# Designing a minibinder against Psychromonas uridine kinase

The target was uridine kinase from Psychromonas, an enzyme that phosphorylates uridine. The sequence used may cover only one domain.

Target sequence: MKTVFNNAAQIKSVLRDLHNQKGSCKAQIVAISGIEGGGKRHLTEKVAQALRLEGLSVAIVHTEDWSASDSVRFNAMNSPEEYYLNAYRFSEMFEQLILPLKLFGHVKVAVTRDNIMHPVTVEYDFDNVDIVLIQGVYLLQEAYIDLYAYSCWVQSDYEAAFTRLSKQTDLDPSAVSLLNLFEGLIKPAGQYHIYTDDPQGNADSIYIEQENEENEQPTT

Starting 92-residue minibinder: HPEFVAKVREVYKEFMEADKDDPDMEDYEEVFDDEDLFKEFAKRMKRILNLGSGSGSSSSSSGGGITPAQDRLLLKVKIKFVKFLEKKADKN

In silico complex, binder last:
């Protein structure tokens, strides 16, 4: 049966146990994946905080920092499959950051992220890392999933993701083109990933956000 | 660095022998049998090792001449190869 979690402490406990059982790798690589806008970043931050409180060194890697240029991602000729394959620079992310961290527990690398407004250089300088939490889309591709010591799929749906994106465009009407790209390209690409890789079925666990924490009811 | 490529090729043969029934063997053979692709594989492995050794911030990133499909193949194979190296080290 598929393991289902509803709070970050449950995931933290699994990852602490995995760290205690590691072999010759220096850092355990963990994927927290899901659809665009599905809440992966928030969960990742909570899990990292919980692990750090127990004394573990945790690096968070955001797949979004490795996005391809806007001209590559949003080319009008892209099929959903082409977006899925090329929207993120996974080869660079794994080769320059993830694999060095897995093997050595440290890395120093500078990455330039291009966006519409201006290029930004991000420096990663990690030392003595115990656990790497990678959060982002498309991480549970068949080609990559064997890398992870643990993988979690954040359950959400595209209606919820669309609603969150729509609220952002209410604050900035110039983002309407992003809504159009979401429906025409990003969502179909994410559905292609789901059909091709079955990330929910192949993840080690599923995370479902608990909504009614203030209602104290005896459950055990 | 032909010496490094030759060393990687030697270890890669051990990797392919370690699990002859691996469903991905065709991918491993595709990389091994293409001289230019294998040189790129070895170059990327050297870059990974240099980044982790603290030998400085060598940030060059030229994958010239390989297709996006070859790039993904190299990554898939590198993941499996790194796991092989770790398993080998664990037995020692």
């Amino acid at each position: 049966m598929k393991t289902v979690f509803n709070n970050a402490a449950q995931i933290k406990s699994v990852l602490r146990d995995l760290h205690n059982q590691k072999g010759s790798c220096k850092a355990q690589i963990v994927a927290i994946s899901g659809i665009e806008g599905g809440g992966k970043r928030h969960l990742t931050e909570k899990v990292a905080q919980a692990l750090r409180l127990e004394g573990l060194s945790v690096a968070i890697v955001h797949t979004e920092d490795w996005s391809a240029s806007d001209s590559v991602r949003f080319n009008a000729m892209n099929s959903p499959e082409e977006y899925y394959l090329n929207a993120y620079r996974f080869s660079e992310m794994f080769e320059q950051l993830i694999l060095p961290l897995k093997l050595f527990g440290h890395v120093k690398v500078a990455v330039t992220r291009d966006n519409i407004m201006h290029p930004v250089t991000v420096e990663y300088d990690f030392d003595n890392v115990d656990i790497v939490l990678i959060q982002g889309v498309y991480l549970l591709q068949e080609a990559y999933i064997d890398l992870y010591a643990y993988s979690c799929w954040v359950q959400s749906d595209y209606e919820a993701a669309f609603t969150r994106l729509s609220k952002q465009t209410d604050l900035d009407p110039s983002a309407v083109s992003l809504l159009n790209l979401f429906e025409g390209l990003i969502k179909p690409a994410g559905q292609y990933h789901i059909y091709t890789d079955d990330p929910q079925g192949n993840a080690d666990s599923i995370y479902i956000e608990q909504e009614n924490e203030e209602n104290e009811q005896p459950t055990t | 660095h032909p010496e490094f490529v030759a060393k990687v090729r030697e270890v890669y043969k051990e990797f392919m022998e370690a699990d002859k029934d691996d469903p991905d063997m065709e991918d491993y053979e595709e990389v091994f049998d293409d001289e230019d692709l294998f040189k790129e594989f070895a170059k990327r492995m050297k870059r990974i090792l240099n980044l982790g050794s603290g030998s400085g911030s060598s940030s060059s990133s030229s994958g010239g001449g390989i297709t996006p499909a070859q790039d993904r193949l190299l990554l898939k194979v590198k993941i499996k190869f790194v796991k092989f190296l770790e398993k080998k080290a664990d037995k020692n």

The site on the target was mostly helical. It combined nonpolar residues (F94, L99, P100, L103, F104, Y144, L147) with acidic ones (E95, E142, D146), next to K102 and a loop carrying S24 and C25. The binder met it with helices 3 and 4. All structures and binding changes here were computed, not measured. Each mutant was made by editing the best design so far and compared with it.

## 1. G52D/K80Y

With G52D/K80Y in place, predicted binding fell. Binder G52 had made a backbone hydrogen bond to target H106, which aspartate lost. Y80 hydrogen-bonded to target D146 but could not supply the lysine's salt bridge. Either loss may have mattered, and neither edit was kept.

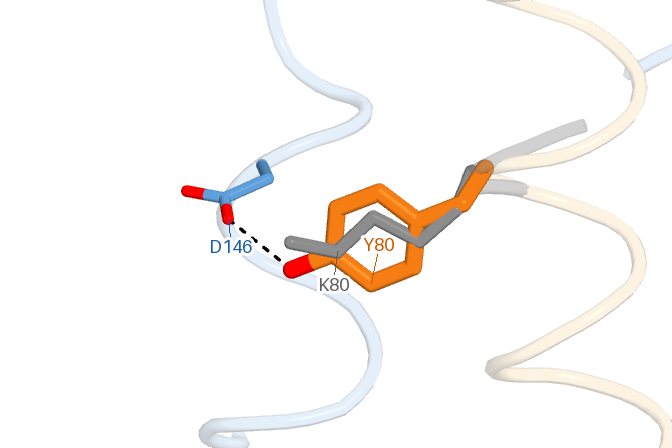
K80Y beside target D146, with the old side chain gray, the new one orange and target residues blue. Dashes in these pictures mark polar contacts in a single prediction; the text counts only contacts that most of the models share.

## 2. R44L/L49E

Under R44L/L49E, the modelled interface became neither stronger nor weaker. Binder L44 stayed against target E95, trading a salt bridge for a backbone hydrogen bond, and E49 lost leucine's contact with target F104. Binder R47 moved against E95, perhaps compensating. The edits were dropped.

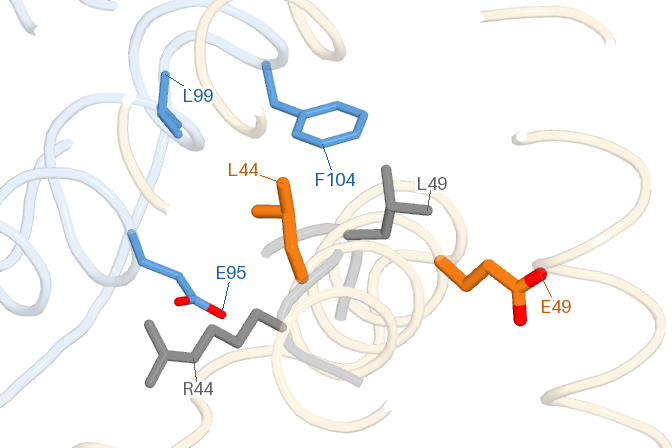
R44L/L49E with target E95, L99 and F104.

## 3. I48L/K78R

For I48L/K78R, predicted affinity was similar to that of the best design so far. Binder L48 kept target L99 and P100 and exchanged E95 for L103, a nonpolar neighbour suited to leucine. R78 only grazed target E95, where lysine had formed a salt bridge. Neither edit was retained.

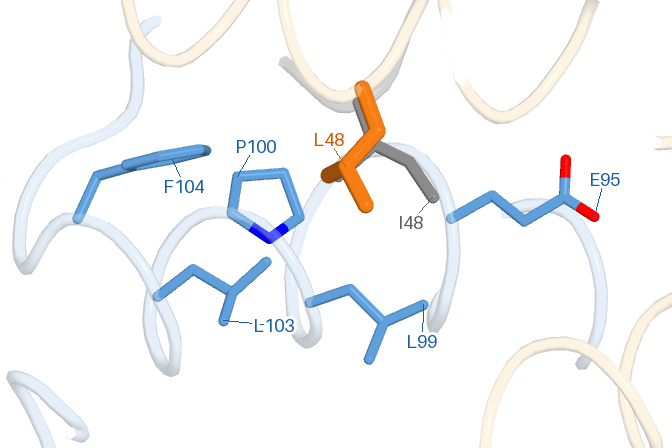
I48L with target E95, L99, P100, L103 and F104.

## 4. S53A/I79P/E86Q

S53A/I79P/E86Q was predicted to make a far looser binder and was discarded. No reliable bound arrangement emerged. Binder I79 had rested on target Y144 and L147, E86 had paired with target K102, and S53 had hardly any contact. A proline inside helix 4 was a plausible cause, since it lacks the backbone NH a helix needs.

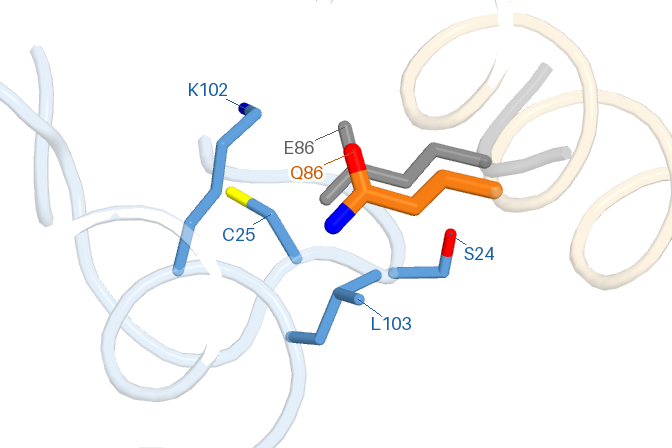
E86Q laid onto the earlier design's pose, with target S24, C25, K102 and L103.

## 5. I48Y/P68L/E86P

With I48Y/P68L/E86P in place, computed binding fell sharply, and the mutant was set aside. Its position on the target was uncertain. Binder P68 had made no lasting contact, so likelier causes were another proline in helix 4 or a bulky tyrosine where I48 had fitted against target E95, L99 and P100.

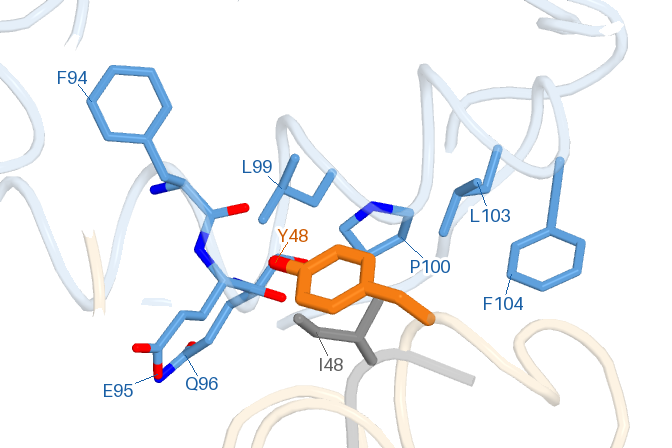
I48Y laid onto the earlier design's pose, with nearby target residues including L99, P100 and L103.

## 6. L51A/L75V

Under L51A/L75V, the predicted interface became stronger, making this the best design so far. Binder A51 kept target P100 but gave up Q96. V75 held target F94 and Y144 and added S91. Elsewhere, binder K76 gained a salt bridge to target E142, while R44 lost its bridge to target E95. Smaller side chains may have let the helices settle differently, but neither edit could be credited alone.

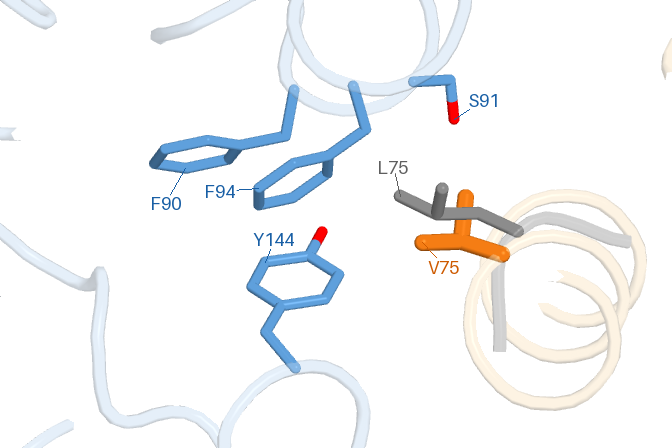
L75V with target F90, S91, F94 and Y144.

## 7. A51L/S53Q/S59G

Predicted affinity for A51L/S53Q/S59G was similar to that of the best design so far. Binder L51 regained target Q96, and G59, in a loop, formed a backbone hydrogen bond to that same residue. Position 53 stayed off the target. The extra contacts brought no evident benefit, and the edits were dropped.

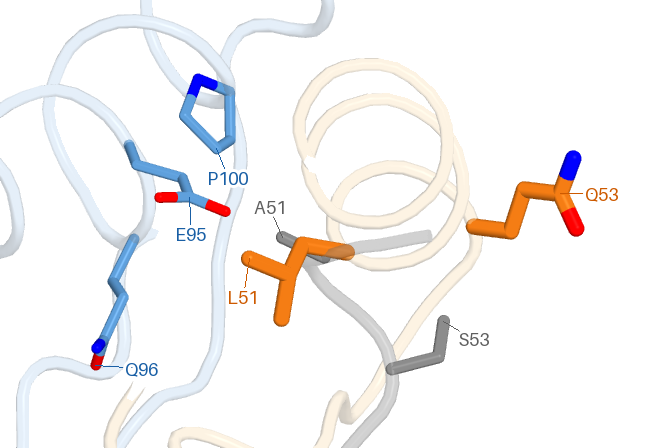
A51L/S53Q with target E95, Q96 and P100.

## 8. I48F/A51L/S57D

I48F/A51L/S57D likely made a looser binder, by prediction, and was not kept. Binder F48 left target E95 and spread across L99, P100, L103 and F104. L51 only brushed the target, and position 57 made no steady contact. Leucine at 51 had just been tolerated, so the aromatic ring may have been too bulky.

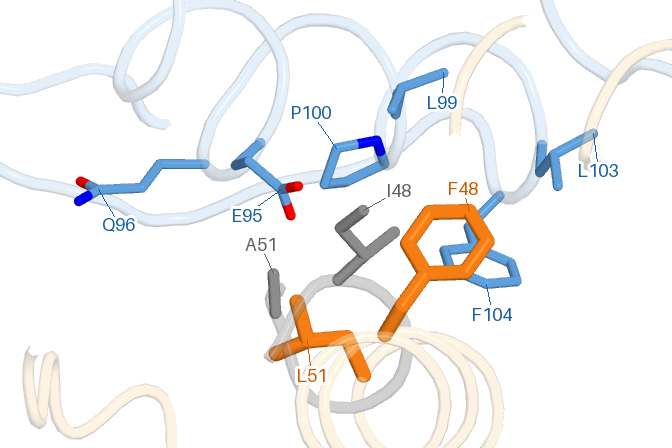
I48F/A51L with nearby target residues including L99, P100, L103 and F104.

## 9. S58A/K78L/E86L

With S58A/K78L/E86L in place, predicted binding rose, and this became the best design so far. Binder E86 had touched target C25 and L103 and formed a salt bridge with K102. Leucine gave up that bridge but nestled against all three, plus S24. L78 lay against target E95, which lysine had by then only skimmed, and A58 remained peripheral. Nonpolar packing may have outweighed charge pairing, though the edits were not separated.

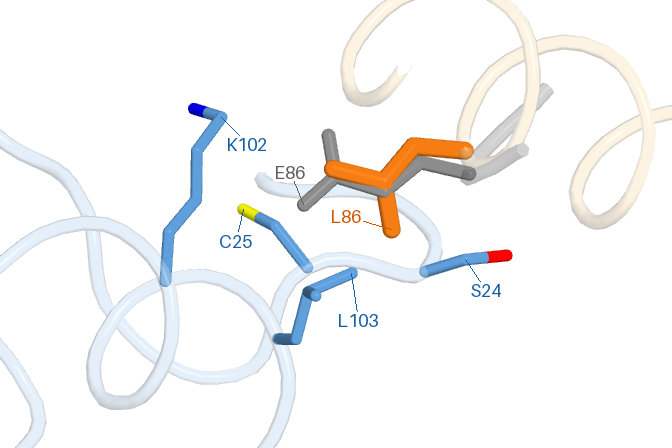
E86L with target S24, C25, K102 and L103.

## 10. R47L/A51L/S59G

Under R47L/A51L/S59G, the computed interface was neither stronger nor weaker. Binder L51 again added target Q96, while G59 lost the backbone hydrogen bond that S59 now made to it. Neither residue at 47 held a steady contact. These edge positions seemed tolerant, and no edit was carried forward.

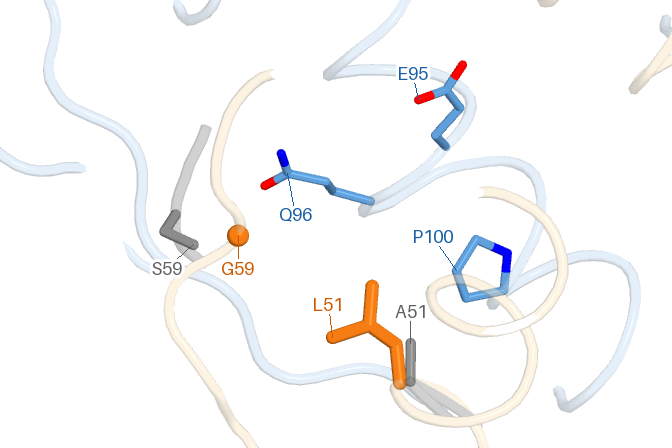
A51L/S59G with target E95, Q96 and P100.

## 11. D34N/A51L/V75L

D34N/A51L/V75L had a predicted affinity similar to that of the best design so far. Binder L51 added target Q96 and V109, L75 added target F90, and position 34 stayed out of contact. Binder R72 lost a hydrogen bond to target Q141, possibly offsetting the extra packing. The edits were not kept.

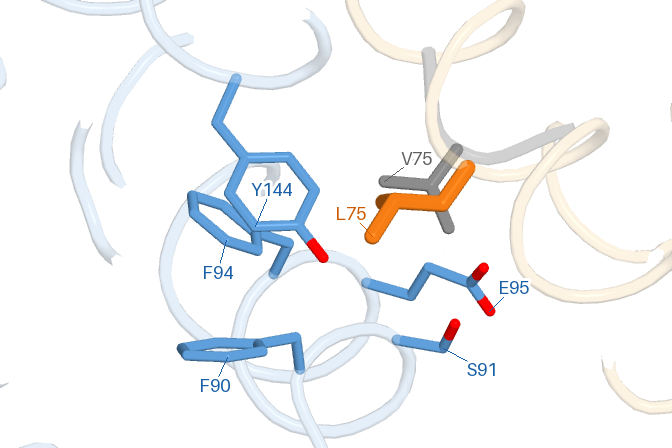
V75L with target F90, S91, F94, E95 and Y144.

## 12. D24F/I48Y/L86S

D24F/I48Y/L86S was expected to make a much looser binder and was discarded. Binder S86 had only a backbone hydrogen bond to target S24 in place of leucine's broad packing. Y48 reached target L103 and hydrogen-bonded to the E95 backbone, while binder V75 lost target F94 and Y144. F24 touched target E142, replacing an aspartate near like charges. Lost packing at 86 and crowding at 48 were both plausible causes.

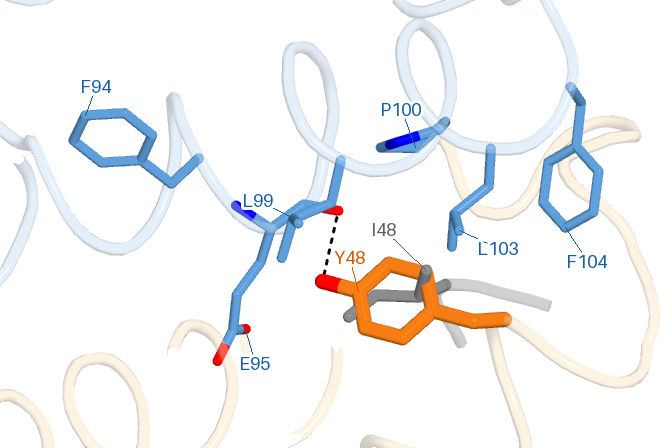
I48Y with nearby target residues including E95, L99, P100 and L103.

## 13. D71E/I79A

With D71E/I79A in place, modelled binding fell. Binder E71 behaved like aspartate, hydrogen-bonding to target S91 near the like charge of E95. A79 kept target L147 but no longer reached Y144, and binder K83 lost its hold on target D146. The shortened side chain at 79 was the likelier cause. Both edits were dropped.

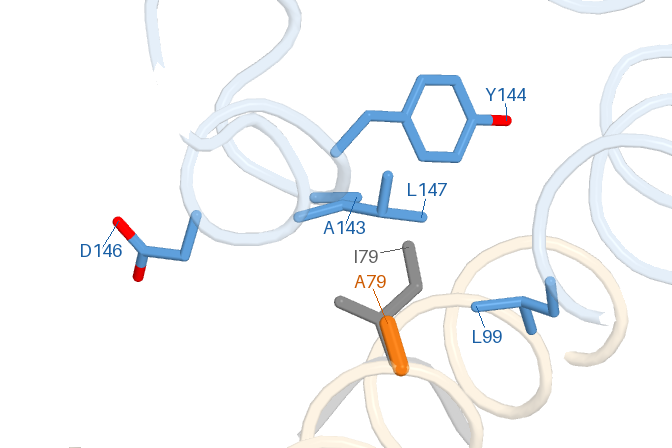
I79A with target L99, A143, Y144, D146 and L147.

## 14. I48L/G52E/L86A

Under I48L/G52E/L86A, the predicted interface became weaker, so the edits were left behind. Binder L48 exchanged target E95 for L103, as in mutant 3. E52 kept the backbone bond to target H106 and added F104. A86, like serine earlier, made only a backbone bond to target S24, again suggesting that this position needed a larger side chain.

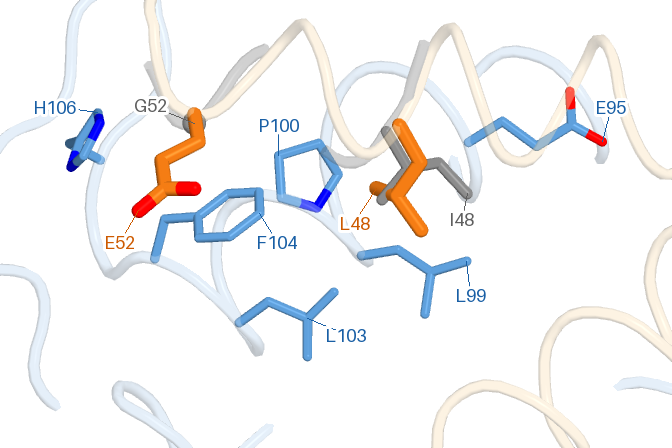
I48L/G52E with nearby target residues including L99, L103, F104 and H106.

## 15. V8L/P23D/A58D

For V8L/P23D/A58D, computed affinity was similar to that of the best design so far. Binder positions 8 and 23 had no steady target contact before or after, and D58 lost only a faint touch on target A110. Their minor role probably explained the result, and none of the edits was retained.

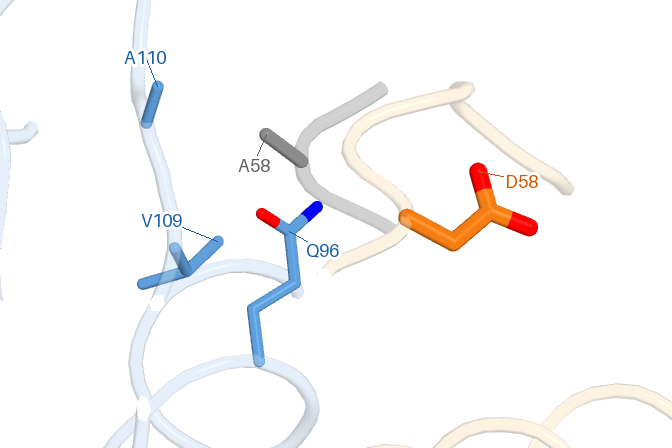
A58D with target Q96, V109 and A110.

## 16. S59G/V75L

S59G/V75L was predicted to make the binder neither tighter nor looser and was not adopted. Binder G59 lost the backbone bond to target Q96. L75 added target F90 to valine's contacts, while binder R72 again lost target Q141. The spot beside target F94 and Y144 appeared to accept either aliphatic side chain.

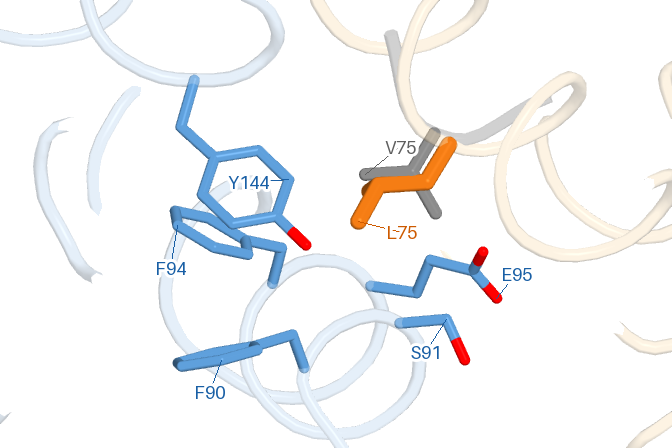
V75L with target F90, S91, F94, E95 and Y144.

## 17. A51L/V75L

With A51L/V75L in place, predicted binding stayed level, and the edits were not kept. Binder L51 added target Q96 and V109, and L75 added target F90. This reversed mutant 6 at no clear cost, so that earlier gain may have depended on the rest of the sequence. The contacts did not explain the difference.

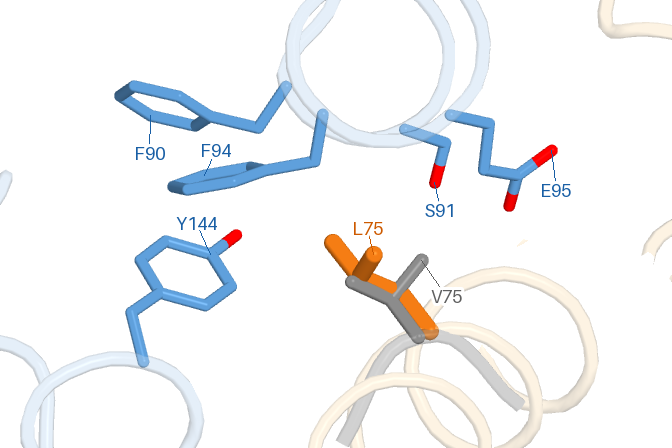
V75L with target F90, S91, F94, E95 and Y144.

## The best design and what the target favors

Mutant 9 was the best overall, carrying L51A/S58A/L75V/K78L/E86L. It was predicted to bind better than the starting design, with a confidently modelled interface.

Final sequence: HPEFVAKVREVYKEFMEADKDDPDMEDYEEVFDDEDLFKEFAKRMKRILNAGSGSGSASSSSGGGITPAQDRLLVKVLIKFVKFLLKKADKN

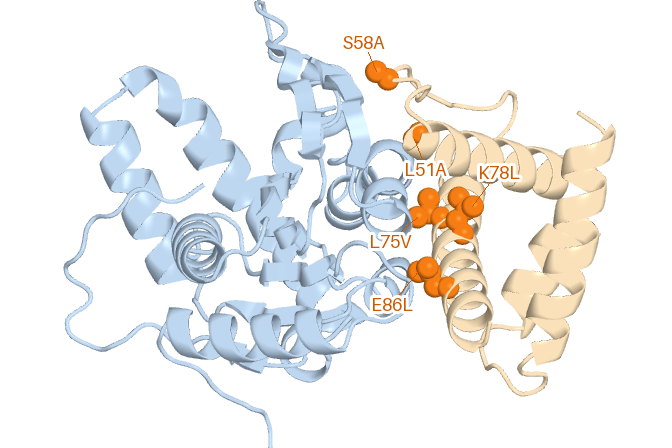
The final complex, with the target pale blue, the binder pale orange and side chains that differ from the start as orange spheres.

The predictions favored medium-sized aliphatic side chains at the core of the interface, although every mutant combined edits, so each preference was an inference. These were isoleucine at binder 48 against target L99 and P100, valine or leucine at 75 against target F94 and Y144, isoleucine at 79 against target Y144 and L147, and leucine at 86 against target C25, K102 and L103. Binder V82, never edited, covered target L99 and L103, and L78 lay against target E95.

Polar contacts surrounded this core. Binder R44, K76 and K80 paired with target E95, E142 and D146 respectively, though the bridge from 44 appeared dispensable. Binder G52, D71, K83 and D90 hydrogen-bonded to target H106, S91, D146 and S24 respectively. Binder 51 accepted alanine or leucine, and 58 and 59 tolerated the changes tried.

The predictions argued against prolines within helix 4, aromatic rings at binder 48, small side chains at 79 or 86 and, less clearly, acidic residues at 52.